# Fitting a nanobody to a Hymenobacter J domain-containing protein

How do you cover a surface that is both oily and charged? This site, on a J domain-containing protein from Hymenobacter, sets leucines, alanines and aromatic rings among arginines, across helices and loops. A binder has to shield hydrocarbon from water without stranding polar groups that need partners.

The target sequence, possibly one domain of the protein: MKEPPLQSYRARYAAFLLRWAQFSPALPKYYAALAQDRLRQKGHYGITDQQLYSLKNDGNMPDNPAIVDVLEELAKQYHPDKIRSEKDARKFLRTWEPRPGRKVQAALQAAA

The starting nanobody (VHH): EVQLVESGGGLVQAGGSLRLSCVASGINVDDYVMAWYRQPPGNERDWVATIMFSITYYADSVKGRFTVSRDNAKNTLYLQMNSLEPEDTATYYCWDETNGIWGQGTLVTVSS

The two are predicted to dock like this:
């Protein structure tokens, strides 16, 4: 019996959502400006505020994983007490539906 | 040890309905990306449907006719198949994306 790939795009998106659901409530008010500064310090340019807003507000997974890493760092720095446990994040995701952009939606719909 | 056991397959006339079940042990179906695949006789295994958290996805060939769902109390993944066509004839498999585990399959035969 032939197995499908272990890390399909859907599996990667689910892993992203679980991570996002843990840190997102802990992001500081001005997270976009703070993230831009850290992304530039790490050599990542050309990220828009709209990309950061869509990740935080709509669960829109970015192509560049450094974006998620930086946001998670900010959450841990500013409001570590608001980070959800994995159990609470899973509970939240059972009732909340993300609204990712068309690129992510298309990839989630494609087989593989 | 993770195990997935499908049931509910059988012979049905075109236009009919069947509900397939996949009972899981060793995991909670709610916590993972779960999917249904099917293998028509003499053909490759094709993706049918995926469920992750509150989100479902379907292959174009089954959209509007099939519904994937799960029952947390019974640790069971379901596939409700309506308006069945002869082209739906296949062995249907439950898939746990995280652990890479297939069920044994359950045969669905749709007659004209």
């Amino acid at each position: 019996m032939k197995e499908p790939p272990l890390q399909s795009y859907r599996a990667r998106y689910a892993a992203f959502l679980l991570r996002w659901a843990q840190f997102s409530p802990a992001l500081p008010k001005y997270y976009a400006a703070l993230a831009q500064d850290r992304l530039r310090q790490k050599g990542h340019y050309g990220i828009t505020d709209q990309q950061l807003y869509s990740l935080k507000n709509d669960g829109n997974m970015p192509d560049n994983p450094a974006i998620v890493d930086v946001l998670e760092e900010l959450a841990k720095q500013y409001h570590p007490d608001k980070i959800r446990s994995e159990k609470d994040a899973r509970k939240f995701l059972r009732t909340w539906e993300p609204r990712p952009g068309r690129k992510v939606q298309a990839a989630l719909q494609a087989a593989a | 040890e993770v195990q997935l056991v499908e049931s509910g397959g059988g012979l049905v006339q075109a236009g009919g309905s069947l509900r397939l079940s996949c009972v899981a042990s060793g995991i909670n179906v709610d916590d993972y990306v779960m999917a249904w695949y099917r293998q028509p006789p003499g053909n490759e295994r094709d993706w049918v449907a995926t469920i992750m958290f509150s989100i479902t996805y379907y292959a174009d060939s089954v959209k509007g006719r099939f519904t994937v769902s799960r029952d947390n109390a019974k640790n069971t993944l379901y596939l409700q198949m309506n308006s069945l066509e002869p082209e739906d004839t296949a062995t249907y498999y439950c898939w746990d994306e995280t652990n890479g585990i297939w069920g044994q399959g359950t045969l669905v035969t749709v007659s004209s």

Numbering runs sequentially along each chain, with no antibody scheme. Every structure and outcome here is computed, and nothing is measured in a lab.

At the start, the binder's CDR1 loop faces the target's Arg90 and Arg94, its CDR2 spans the nonpolar residues, and its CDR3 reaches the target's Ser8. Each round makes replacements in the best design so far and is compared with it.

## Round 1: p.Glu97Gly

Q: True or false: p.Glu97Gly would boost the binder's affinity for the target.

A: False; predicted affinity goes down. The binder's Glu97 hydrogen-bonds to the target's Ser8, whereas glycine only grazes target Ala11. CDR1 also shifts: Asp31 trades its hold on target Arg90 and Arg94 for a salt bridge to Arg90 alone, and binder Tyr32 settles against target Ala14 and Ala15. The lost Ser8 bond may help hold the binder in position. Glutamate stays.

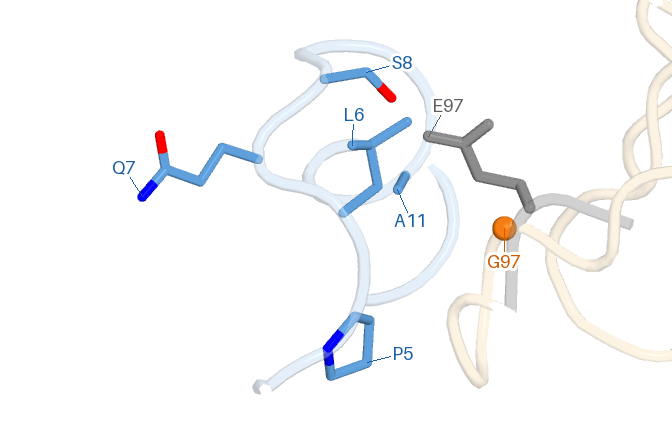
The p.Glu97Gly replacement near target Ser8 and Ala11, with the old side chain gray, the new one orange and target residues blue. The close-ups each come from a single predicted structure, whose polar contacts are dashed; only those that persist from model to model count as bonds in the text.

## Round 2: p.Glu97Asp

Q: Is p.Glu97Asp a stronger binder, a weaker binder, or no change?

A: No change is predicted. Aspartate is a carbon shorter, but still bonds to target Ser8, suggesting that either acid can serve. New contacts from binder Glu44 and Tyr57 to target Lys2 and Arg10, respectively, bring no clear gain. Glutamate stays again.

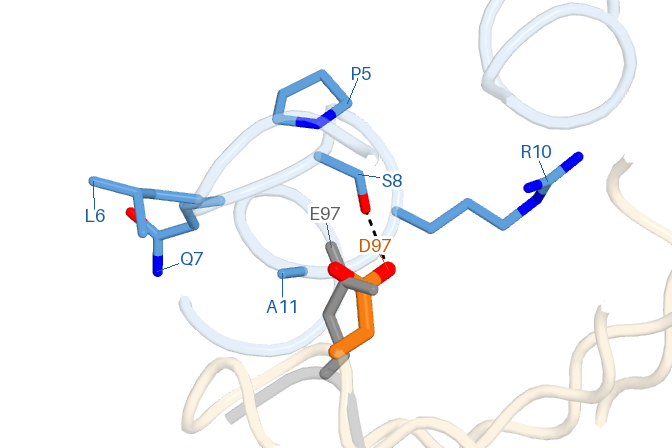
The p.Glu97Asp replacement near target Ser8, Arg10 and Ala11.

## Round 3: p.Phe53Leu + p.Ser54Arg

Q: Could p.Phe53Leu + p.Ser54Arg weaken the interaction?

A: Yes, it likely weakens it greatly, and no reliable binding arrangement emerges. The binder's Phe53 normally lies against target Ala14, Leu17 and Leu93, while its Ser54 bonds to the backbone of target Trp96. Leucine offers less surface, and arginine brings bulk and positive charge near the target's own arginines. Either could be responsible, and both are dropped.

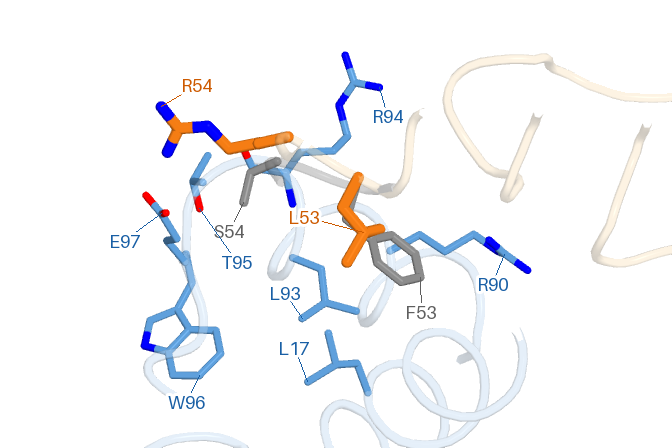
The p.Phe53Leu + p.Ser54Arg replacements near target Leu17, Leu93, Arg94 and Trp96.

## Round 4: p.Ser54Thr + p.Gly100Thr

Q: Would p.Ser54Thr + p.Gly100Thr make the binder better?

A: Probably not; the prediction looks worse. Threonine at binder position 54 keeps a hydroxyl, yet rests against target Arg94 and loses the bond to Trp96. Its extra methyl may spoil the geometry. Binder position 100 has no stable contact either way, though replacing glycine could strain CDR3. Neither is kept.

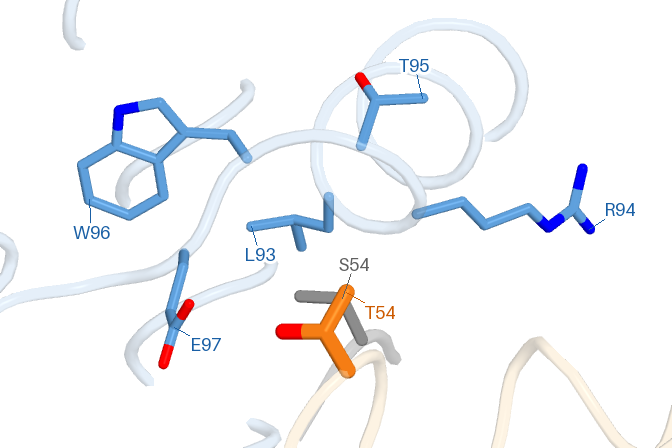
The p.Ser54Thr replacement near target Leu93, Arg94 and Trp96.

## Round 5: p.Tyr58Ile

Q: How does p.Tyr58Ile stack up against the best design so far?

A: Roughly level in predicted binding. Binder residue 58 bonds to target Gln109 through its backbone, which isoleucine does just as tyrosine does. The ring seems dispensable, but with no gain, tyrosine remains.

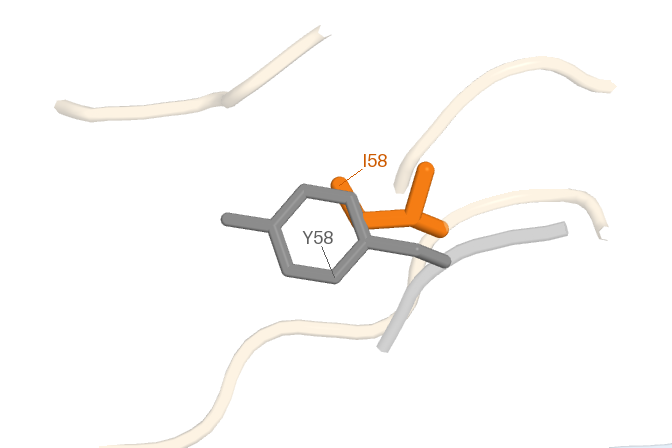
The p.Tyr58Ile replacement, with no target residue close enough to draw.

## Round 6: p.Asn28Thr

Q: True or false: p.Asn28Thr would raise affinity.

A: False; predicted affinity stays level. Neither residue at this binder CDR1 position keeps in touch with the target, so exchanging small polar side chains probably matters little. Asparagine remains.

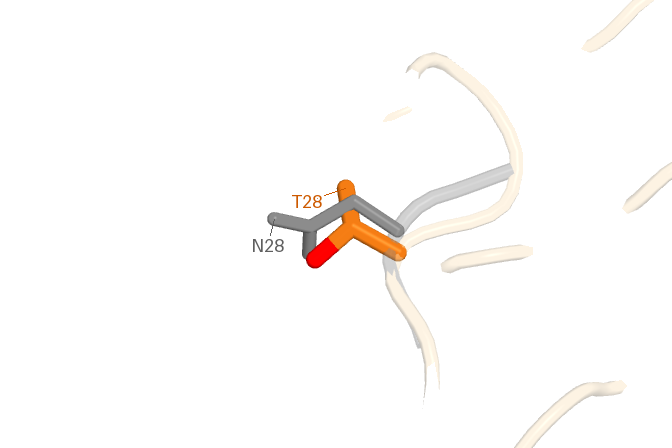
The p.Asn28Thr replacement, with no target residue near enough to show.

## Round 7: p.Tyr32Asn + p.Ile55Leu

Q: Which bin fits p.Tyr32Asn + p.Ile55Leu: stronger, weaker, or unchanged?

A: Stronger, by prediction. The binder's Tyr32 only brushes target Arg90, and asparagine makes no lasting contact. Leucine at binder position 55 sits against target Pro98, as isoleucine does. Branching farther from the backbone may ease the fit, but these contacts do not explain the gain, and neither replacement can claim it alone. Both are carried forward.

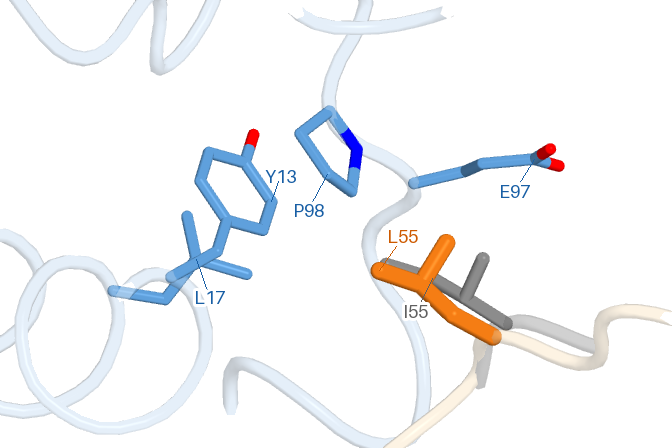
The p.Ile55Leu replacement near target Tyr13, Leu17 and Pro98.

## Round 8: p.Leu55Val + p.Glu97Ile

Q: Might p.Leu55Val + p.Glu97Ile loosen the interaction?

A: Yes, it is predicted to be much weaker. The binder's smaller Val55 still meets target Pro98. Its Glu97, which now bonds to both the side chain and backbone of target Ser8, gives way to an isoleucine that rests on target Gln7 and Ala11 without those bonds. That loss echoes round 1, although valine may contribute. Both are discarded.

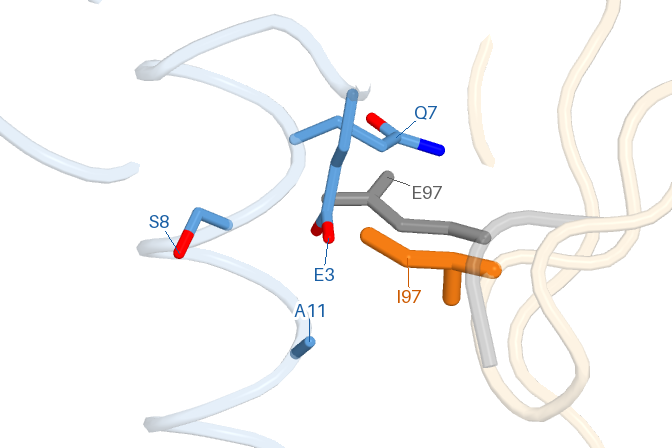
The p.Glu97Ile replacement near target Gln7, Ser8 and Ala11.

## Round 9: p.Thr98Ile

Q: Would p.Thr98Ile improve the binder?

A: Probably not; it looks unchanged. The binder's Thr98 has no consistent target partner, and isoleucine just skims target Ala11, presumably burying too little surface to help. Threonine stays.

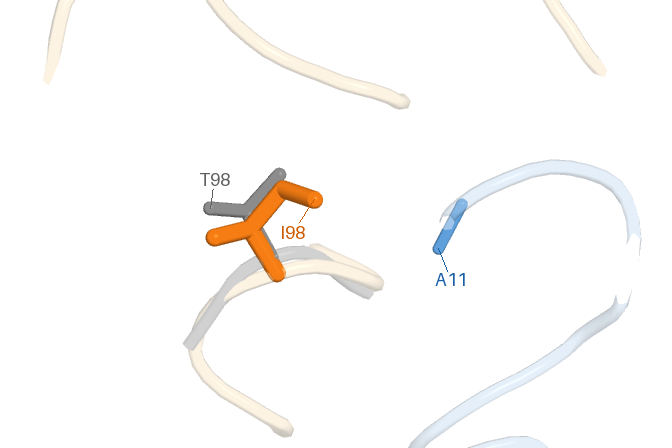
The p.Thr98Ile replacement beside target Ala11.

## Round 10: p.Tyr58Leu

Q: Where does p.Tyr58Leu stand against the best design so far?

A: About even in modelled binding. The binder's backbone bond to target Gln109 survives another change of side chain. The salt bridge from binder Asp30 to target Arg94 disappears at no evident cost. Tyrosine is retained.

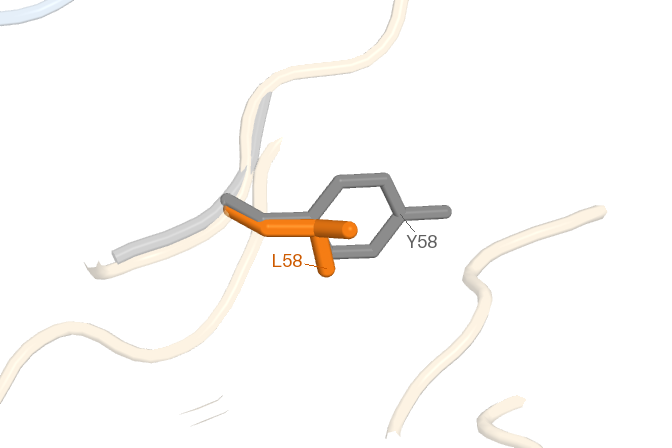
The p.Tyr58Leu replacement, with no target residue within drawing range.

## Round 11: p.Asp31Glu

Q: True or false: p.Asp31Glu would tighten binding.

A: False; computed affinity holds steady. Either acid at binder position 31 leans on target Arg90 and makes a backbone hydrogen bond to it. Extra length apparently adds nothing, so aspartate stays.

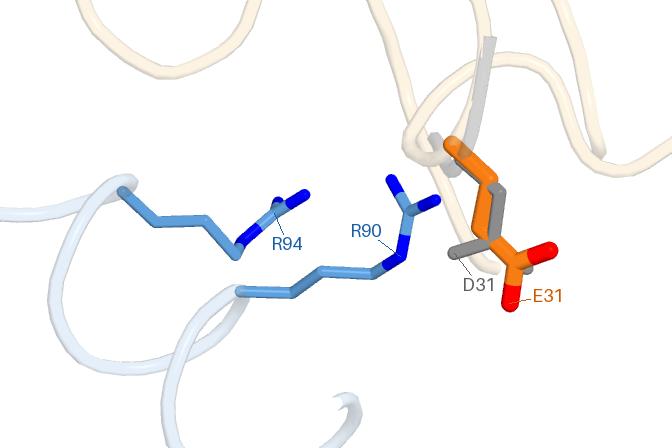
The p.Asp31Glu replacement near target Arg90 and Arg94.

## Round 12: p.Ser54Val + p.Tyr57Val

Q: Sort p.Ser54Val + p.Tyr57Val: stronger binder, weaker binder, or no change?

A: Weaker binder, as modelled. The binder's Ser54 here bonds to the backbones of target Leu93 and Trp96. Valine, lacking a hydroxyl, simply lies against target Arg94 and Glu97. Binder Val57 keeps tyrosine's contact with target Leu108 and adds Gln109.

Elsewhere, the binder's Asp30 loses target Arg94, its Leu55 loses target Pro98, and its Glu97 loses the backbone of target Ser8. Disturbing the serine's bonds is a plausible cause, though the replacements are not separated. Neither is kept.

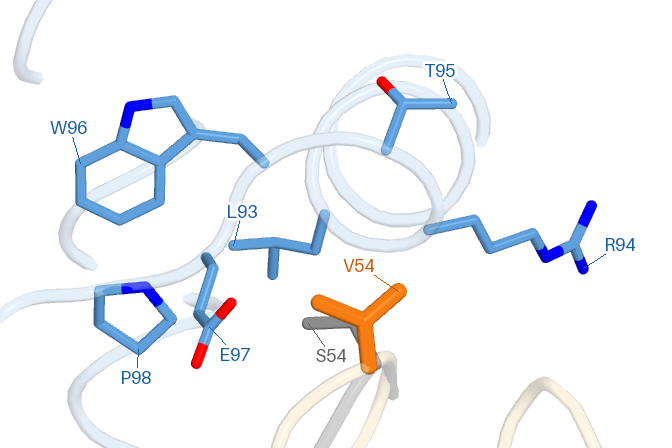
The p.Ser54Val replacement near target Leu93, Arg94, Trp96 and Glu97.

## Round 13: p.Phe53Trp + p.Ser54Trp

Q: Could p.Phe53Trp + p.Ser54Trp weaken binding?

A: Yes, likely by a wide margin, with no dependable complex predicted. Two large indoles replace the binder's ring on target Ala14, Leu17 and Leu93 and its small hydroxyl by the target backbone. Crowding is a reasonable guess, and both are dropped.

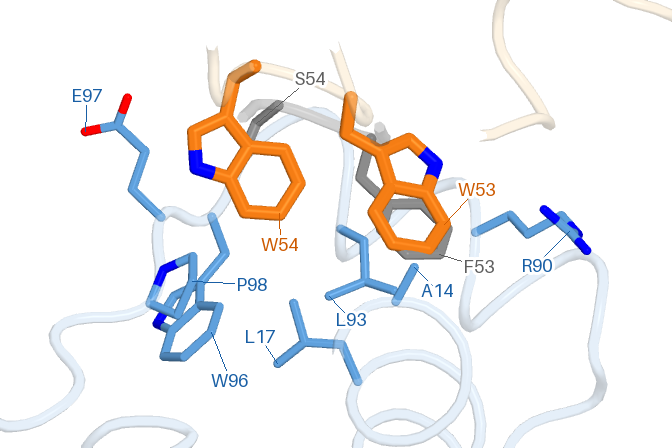
The p.Phe53Trp + p.Ser54Trp replacements near target Ala14, Leu17, Leu93 and Trp96.

## Round 14: p.Met52Phe

Q: Would p.Met52Phe make a better binder?

A: Probably, yes. In the best design so far, binder Met52 touches target Arg10 and Tyr13. Phenylalanine keeps both and reaches Ala14, which methionine also touches in the starting design. A flat, rigid ring may cover this helix face better than a flexible chain.

The predicted gain comes despite binder Trp47 losing target Ala112, and binder Ser54 and Glu97 each giving up a bond, to the backbones of target Leu93 and Ser8 respectively. Phe52 is carried forward.

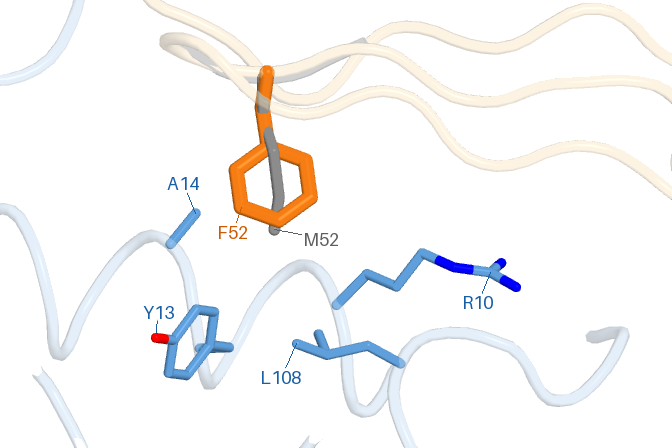
The p.Met52Phe replacement near target Arg10, Tyr13 and Ala14.

## Round 15: p.Asp31Glu

Q: With binder Phe52 in place, how does p.Asp31Glu compare with the best design so far?

A: Roughly level in the prediction. Glutamate again reproduces aspartate's contacts with target Arg90. Binder Trp95 picks up target Pro4 to no clear benefit, and aspartate stays.

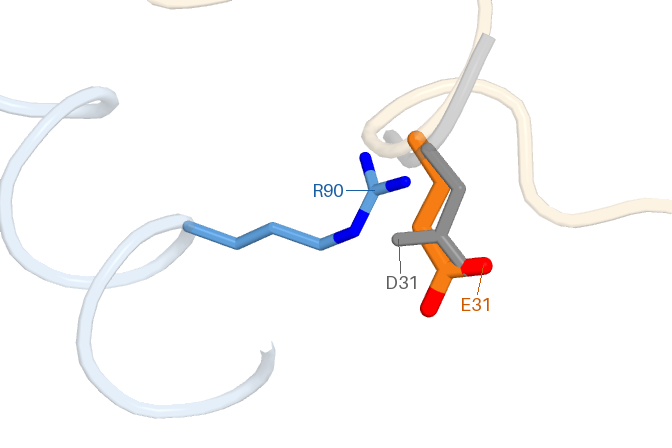
The p.Asp31Glu replacement beside target Arg90.

## Round 16: p.Leu55Ala + p.Glu97Asn

Q: True or false: p.Leu55Ala + p.Glu97Asn would increase affinity.

A: False; predicted affinity falls sharply, and the binder finds no convincing placement. Its Leu55 spans target Tyr13 and Pro98, a reach alanine probably lacks. Asparagine can hydrogen-bond, but lacks the charge that binder Glu97 brings to target Ser8. Either loss could matter, and neither replacement is kept.

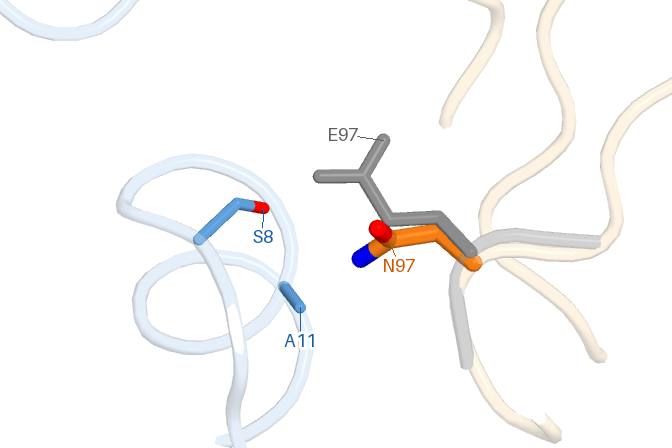
The p.Glu97Asn replacement near target Ser8 and Ala11, with the variant laid onto the earlier design's pose.

## Round 17: p.Phe53Thr + p.Tyr57Asp

Q: Does p.Phe53Thr + p.Tyr57Asp belong under stronger, weaker, or no change?

A: Far weaker in the prediction, with no trustworthy arrangement to inspect. The binder loses its Phe53 ring from target Ala14, Leu17 and Leu93, and its Tyr57 ring from target Arg10 and Leu108. Small polar substitutes probably leave those surfaces poorly covered, though their separate effects are unknown. Both are discarded.

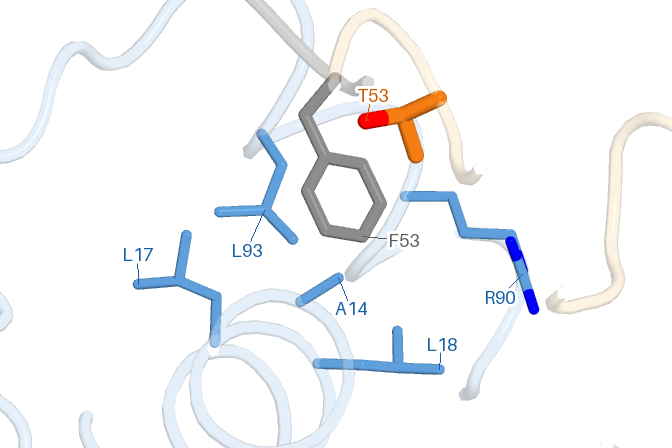
The p.Phe53Thr replacement near target Ala14, Leu17 and Leu93.

## The resulting design

The best design overall carries p.Tyr32Asn + p.Met52Phe + p.Ile55Leu. It is predicted to bind far better than the start, with a confidently modelled interface.

Its sequence: EVQLVESGGGLVQAGGSLRLSCVASGINVDDNVMAWYRQPPGNERDWVATIFFSLTYYADSVKGRFTVSRDNAKNTLYLQMNSLEPEDTATYYCWDETNGIWGQGTLVTVSS

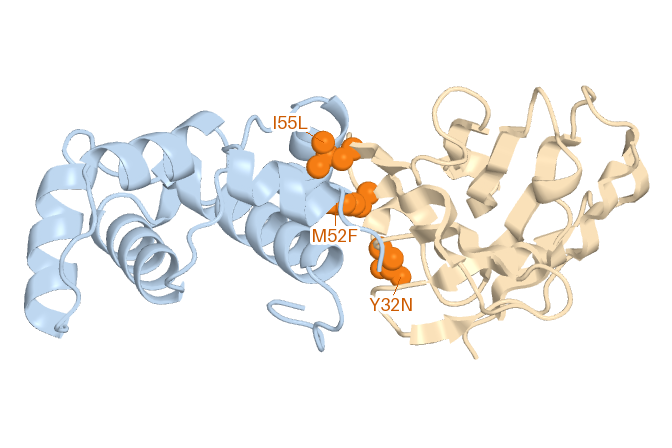
The whole final complex, with the target pale blue, the binder pale orange and side chains that differ from the start as orange spheres.

## What this target wants

The predictions favor a largely hydrophobic CDR2. Binder Phe52 covers target Arg10, Tyr13 and Ala14, while binder Phe53 covers Ala14, Leu17 and Leu93. Binder Leu55 meets target Tyr13 and Pro98, and binder Tyr57 meets Arg10 and Leu108. The binder's Trp47 and Thr50 also flank target Arg10. Of these positions, only 52 is varied alone.

Polar contacts surround that core. The predictions favor a small serine at binder position 54 for the backbone of target Trp96, and an acid at binder position 97 for target Ser8. Binder Asp30 and Asp31 face target Arg94 and Arg90, with either acid tolerated at 31. Binder position 58 holds target Gln109 through its backbone and, like positions 28 and 98, tolerates the replacements tried.

Avoid enlarging the binder's Ser54, replacing its Phe53, shrinking its Leu55 or Tyr57, or removing the acid at its position 97. Every such variant is predicted to bind worse, though most carry a second replacement that may share the blame.